Side-chain replacements in an antibody Fv designed against ribosomal protein bL25

The starting design was an antibody Fv modelled against a bacterial L25 domain-containing protein, the large ribosomal subunit protein bL25.

Target: MYMAISATVHQGLTKGQRKEWRRKGYATAVLYGKGRAPLQLLVPAHEVIQAVVQQGGKKNAVLELSIQNGSAAVYQVRVKEIQRHLTSHEPIHFDFHVQDASGTV

Starting design: VH: QVQLVQSGAEVKKPGASVKVSCKASGYNDTNLAVNWMRQAPGQGLEWMGWIIPRNGKTKYADKFQGRVTFTLDTSISTAYMELSRLRSDDTAVYYCARLDLNPQSLVYWGQGTLVTVSS VL: DVVMTQSPLSLPVTLGQPASISCRSSQSLLDPFGITYLHWYLQKPGQSPQLLIYKVSNRASGVPDRFSGSGSGTDFTLKISRVEAEDVGVYYCMQDVFYPYTFGQGTKLEIK

All structures and binding changes came from a structure prediction model's assessment of each variant; none was measured. Binder residues carry H: or L: for the heavy or light chain, target residues have no prefix, and numbering is sequential along each chain.

The Fv sat around target residues N69 to Y75. H:N31 and H:A33 paired backbone to backbone with V74 and A72, while H:L101 rested against L39, A73 and Y75. On the flanks, H:D29 formed a salt bridge with R36, and L:F33 lay against T8, W21 and Y26.

1. The first round combined H:T30L, at a position without lasting contact, with L:D96N, where aspartate touched G70 and hydrogen-bonded to the S71 backbone. In the model, the pair appeared to improve binding, and it was kept. L:N96 hydrogen-bonded to the G70 backbone, while H:L30 stayed free. A neutral amide may suit this loop because, unlike a carboxylate, it can donate hydrogen bonds.

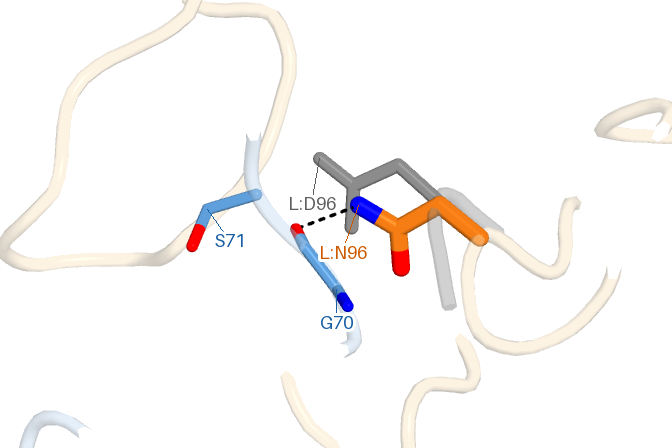
L:D96N beside G70 and S71, with the old side chain gray, the new one orange and target residues blue. Here and below, any dashes link polar atoms that lie close in one sampled model; the description keeps to bonds found in a majority of the models.

2. H:N55I replaced a residue that grazed E64 and V74, and L:Y37H one that touched G70 and hydrogen-bonded to the N69 backbone. Predicted binding stayed about level, and neither was retained. H:I55 met V74, but H:I52 lost it, and L:H37 lacked the hydrogen bond, so gains and losses possibly cancelled.

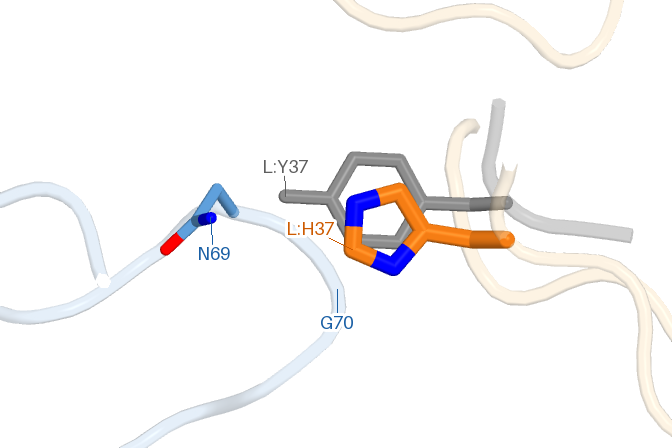
L:Y37H beside N69 and G70.

3. H:G26V and L:I35T altered residues that skimmed T104 and V9, respectively, while H:L101W replaced the leucine lodged among L39, I67, A73 and Y75. The variant was predicted to grip far less firmly than the best design so far. H:V26 had no lasting contact, and L:T35 touched Q11. H:W101 reached L31, R36 and A37 but left I67 and A73, suggesting that the indole was too large for the leucine's hydrophobic site.

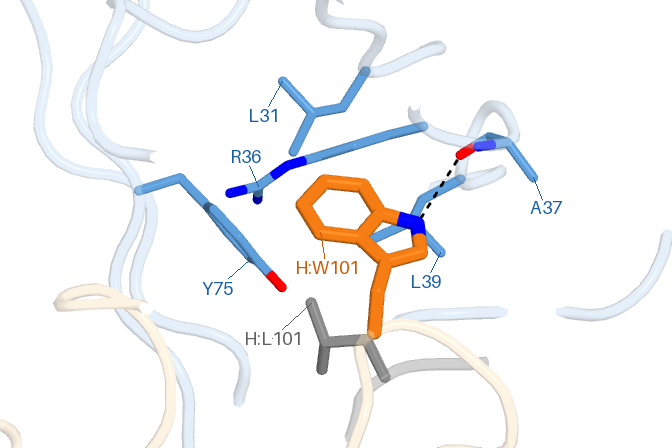
H:L101W among L31, R36, A37, L39 and Y75, with the old binder laid onto the new pose.

4. This round joined H:L30F, at a free position, to H:N31W and L:Y37H. Besides its backbone pairing, H:N31 had touched V74 and Y75 and hydrogen-bonded to D100; L:Y37 had bonded to N69. With these replacements, the Fv was expected to bind much worse. H:F30 lay along S102 to V105, and H:W31 added Q76 and V98, but both H:W31 and L:H37 lost those hydrogen bonds. The added aromatic surface apparently could not substitute for a compact polar fit.

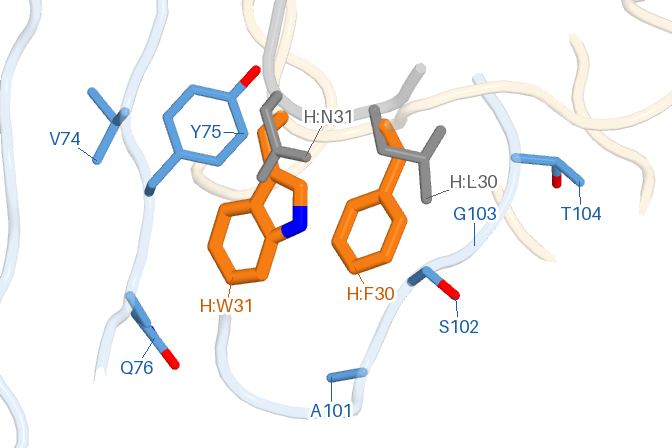
H:N31W and H:L30F beside V74 to Q76 and A101 to T104.

5. H:A33L enlarged the alanine paired with A72, while L:P32I and L:V97D changed residues loosely adjoining N69. Together they greatly weakened modelled binding. The model found no reliable placement for the Fv, so new contacts could not be assigned. Leucine may have crowded the backbone pairing, although the added charge could also have contributed.

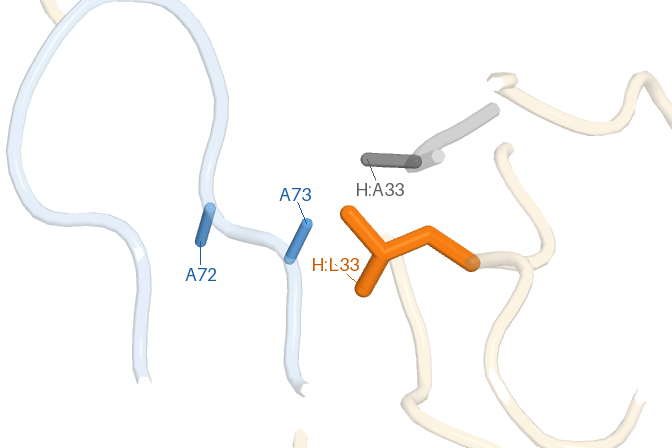
H:A33L beside A72 and A73.

6. H:N55Q and L:I35R replaced residues with only faint contacts, the former to E64 and V74 and the latter to V9. For predicted binding, the pair was harmful. H:Q55 touched V74 as H:R54 lost it, and L:R35 hydrogen-bonded to the V9 backbone. These contacts did not readily explain the decline.

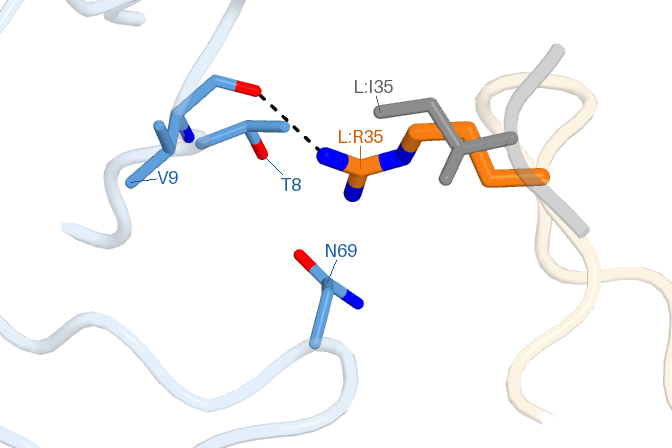
L:I35R beside T8, V9 and N69.

7. H:A33I put a branched side chain at the A72 pairing, and H:R54S removed an arginine that touched V74 and formed a salt bridge with D100. In the model, the Fv appeared far worse at binding, and its position became uncertain. As in round 5, bulk at H:33 may have kept the backbones apart, here compounded by the missing charge.

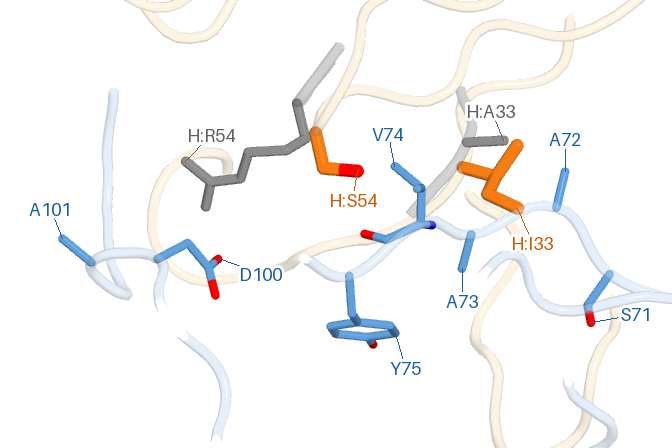
H:R54S and H:A33I near S71 to Y75, D100 and A101, with the variant laid onto the earlier design's pose.

8. H:Q104N shortened a residue that touched V9 and hydrogen-bonded to S71, while L:I35W and L:Y101S replaced residues that grazed V9 and S71, respectively. Computed binding went down. H:N104 bonded to N69, L:S101 bonded to the G70 backbone, and L:W35 met H10 and L13. Nearby L:Y37 stopped resting on N69 and G70, perhaps because the tryptophan shifted the light chain's footing.

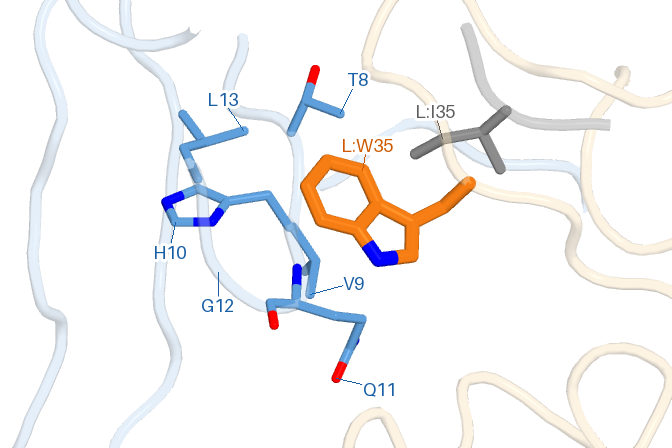
L:I35W beside the target stretch from T8 to L13.

9. H:I52L, H:R54K and H:L101F changed, in turn, a contact with A72 to V74, the D100 salt bridge and the leucine against L39, I67, A73 and Y75. They yielded a binder predicted to hold less firmly. H:L52 lost V74, H:K54 made no salt bridge, and H:F101 kept only Y75 while moving to R36 and A37. Preserving charge and hydrophobicity seemed insufficient without the original shapes.

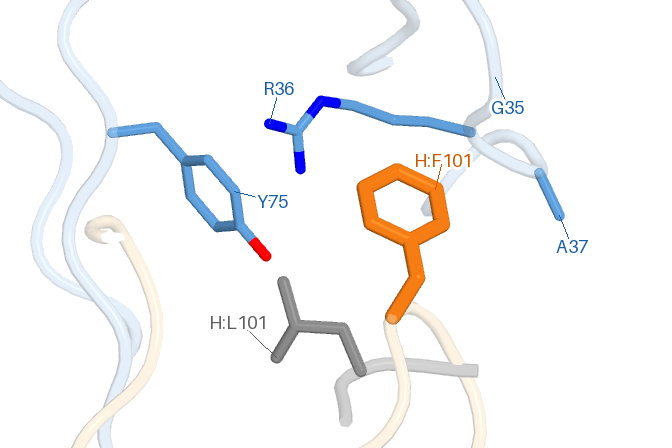
H:L101F beside G35, R36, A37 and Y75, with the old binder laid onto the new pose.

10. H:N31V removed the amide near D100, H:L101A trimmed the leucine at the L39 patch, and L:I35H replaced a faint V9 contact. The resulting Fv was expected to bind far worse. H:V31 kept its backbone pairing but lost D100, and H:A101 scarcely reached the target. L:H35 gained hydrogen bonds to Q11, which presumably could not offset the vacated hydrophobic patch and lost polar contact.

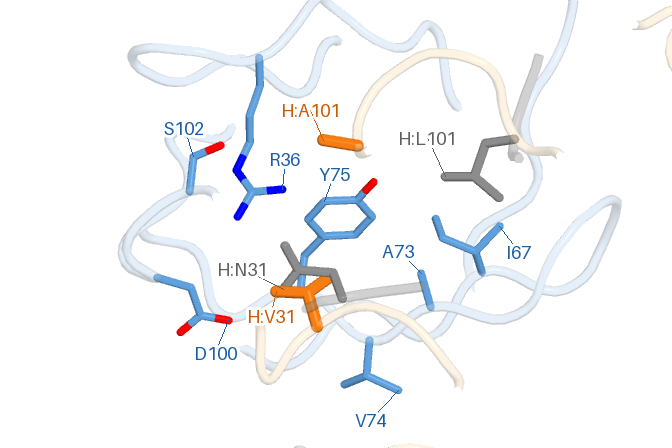
H:N31V and H:L101A near I67, A73 to Y75 and D100.

11. H:G26S and H:L30D, at positions with little or no contact, accompanied H:N31W at the asparagine adjoining V74, Y75 and D100. The combination sharply weakened predicted binding. H:S26 and H:D30 added almost no contact, and H:W31 again kept the backbone pairing without the D100 bond. This recurrence implicated the loss of asparagine, although it was never replaced alone.

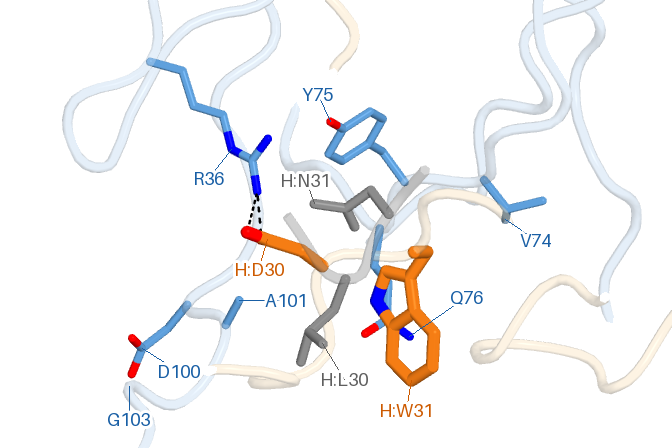
H:N31W and H:L30D near V74 to Q76, D100 and A101.

12. H:S105A and H:L106F changed residues without lasting target contact, and L:Y37L removed the tyrosine against N69 and G70. For modelled binding, the set was beneficial, and it was carried forward. L:L37 touched only G70, and neither heavy-chain residue engaged the target. The contacts did not explain the gain; better packing within the Fv was one possibility.

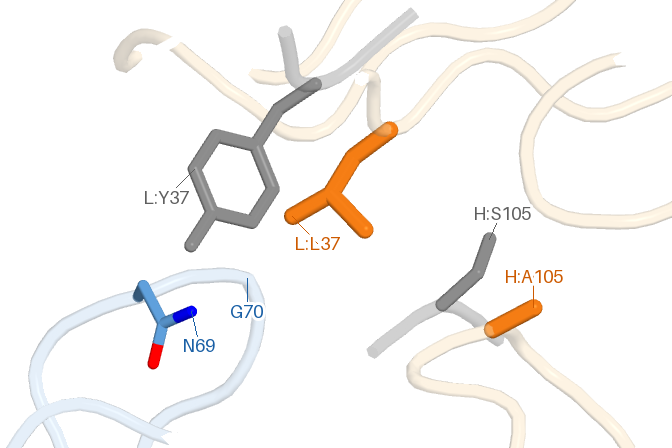
L:Y37L and H:S105A with N69 and G70.

13. L:F33I replaced the ring then against T8, W21 and L42, L:I35W a contact with H10, and L:Y101N a hydrogen bond to the G70 backbone. In the model, binding appeared worse than for the best design so far. L:I33 retained only W21, L:W35 met Q11, and L:N101 merely brushed G70. The two smaller side chains probably lacked the reach of their aromatic predecessors.

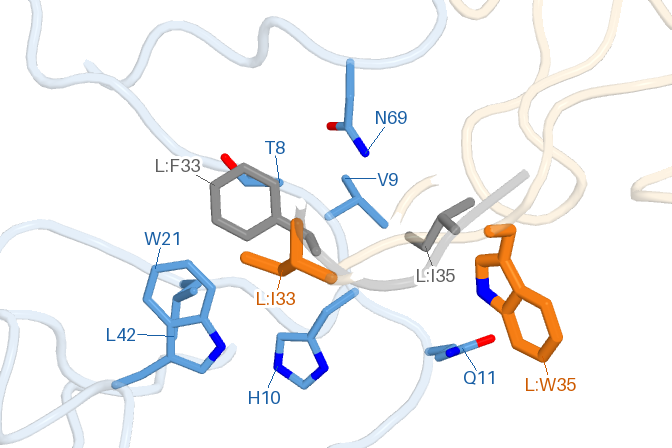
L:F33I and L:I35W near T8 to Q11, W21 and L42.

14. H:L32I altered a residue skimming A72, A73 and Y75, H:L99V one resting on G70 and S71, and H:Q104N one touching V9 and bonded to the N69 backbone. Predicted binding went up, and all three were kept. H:I32 remained peripheral, H:V99 retained S71, and H:N104 kept its contacts while also resting against N69. H:D29 gained a hydrogen bond to Y75, suggesting that the loops had settled more snugly. H:Q104N had accompanied a decline in round 8, so any benefit was either masked there or depended on context.

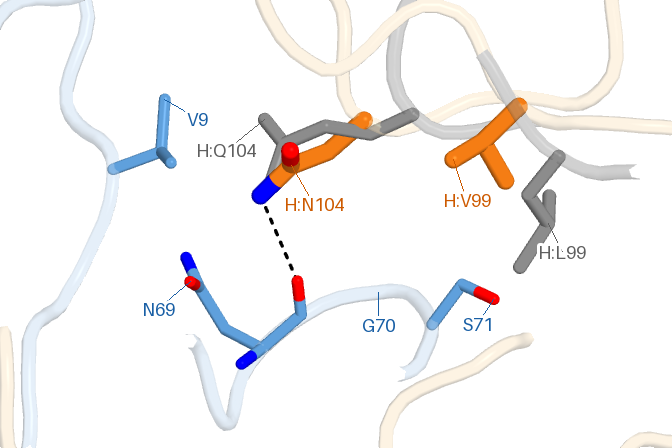
H:Q104N and H:L99V beside V9, N69, G70 and S71.

15. H:N28S changed a residue grazing S102 to T104, H:L30F a free leucine, and H:N104S the asparagine against V9 and N69. The variant was predicted to grip about as firmly as the best design so far and was not adopted. H:S28 paired with the G103 backbone and H:F30 touched D100, perhaps balancing the near loss of contact at H:S104.

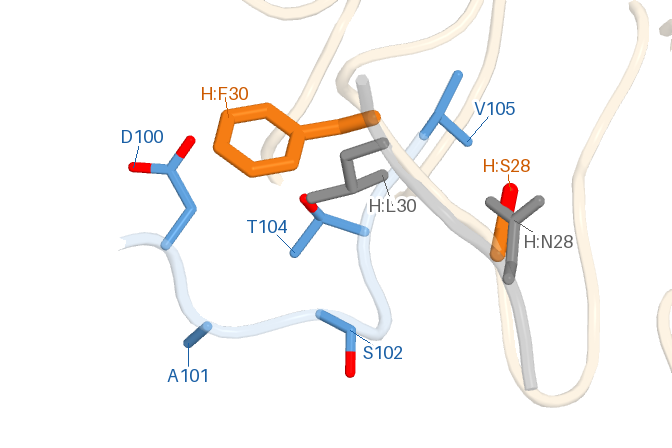
H:L30F and H:N28S near D100 to S102, T104 and V105.

16. H:Y27D removed a tyrosine hydrogen-bonded to G35, R36 and S102, while H:N28Y and L:P32I changed faint contacts with S102 to T104 and with W21, respectively. The Fv was expected to bind about equally well, and the best design so far stood. H:D27 made no lasting contact, and the other two remained marginal. The tyrosine's bonds at the rim may therefore have contributed little.

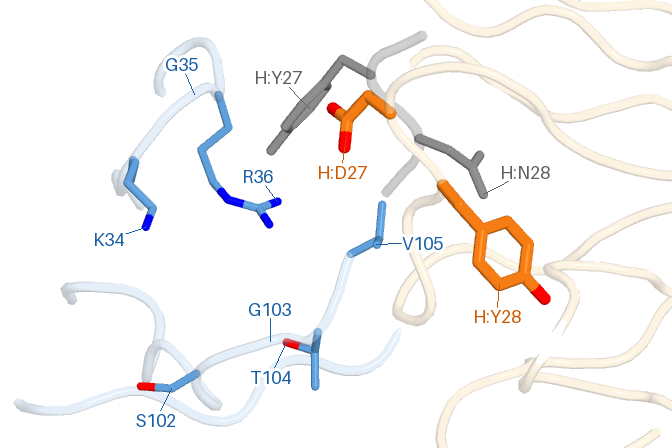
H:Y27D and H:N28Y near K34 to R36 and S102 to V105.

The best design overall came from round 14 and was predicted to bind far better than the start, with a confidently modelled interface. It carried H:T30L, H:L32I, H:L99V, H:Q104N, H:S105A, H:L106F, L:Y37L and L:D96N.

Final design: VH: QVQLVQSGAEVKKPGASVKVSCKASGYNDLNIAVNWMRQAPGQGLEWMGWIIPRNGKTKYADKFQGRVTFTLDTSISTAYMELSRLRSDDTAVYYCARVDLNPNAFVYWGQGTLVTVSS VL: DVVMTQSPLSLPVTLGQPASISCRSSQSLLDPFGITLLHWYLQKPGQSPQLLIYKVSNRASGVPDRFSGSGSGTDFTLKISRVEAEDVGVYYCMQNVFYPYTFGQGTKLEIK

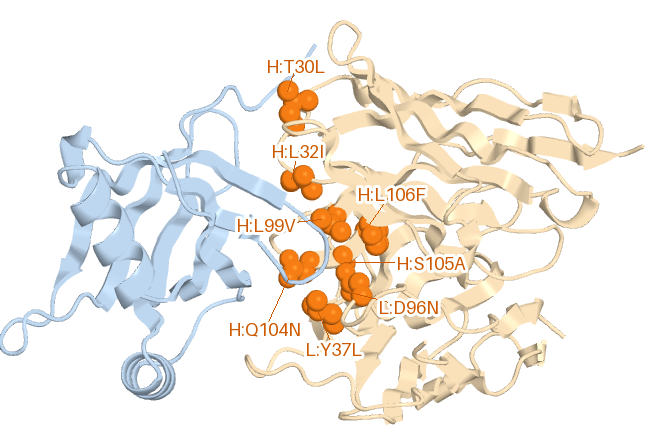
The whole final complex, with the target pale blue, the binder pale orange and side chains that differ from the start as orange spheres.

Because replacements always came in groups, preferences at single positions remained inferences. The predictions favored close backbone pairing with A72 and V74, supported by a small alanine at H:33 and asparagine at H:31. They also favored leucine at H:101 against L39, I67 and Y75, arginine at H:54 for D100, and aromatic rings at L:33 against W21 and at L:101 beside G70. Around the N69 to S71 loop, the best design used compact amides at L:96 and H:104 and modest aliphatic side chains at L:37 and H:99. Rim positions H:27 and H:28 appeared tolerant. The predictions argued against bulk at H:33, hydrophobic replacements at H:31, aromatic or truncated side chains at H:101, and every tested replacement of L:I35, even when these added contacts.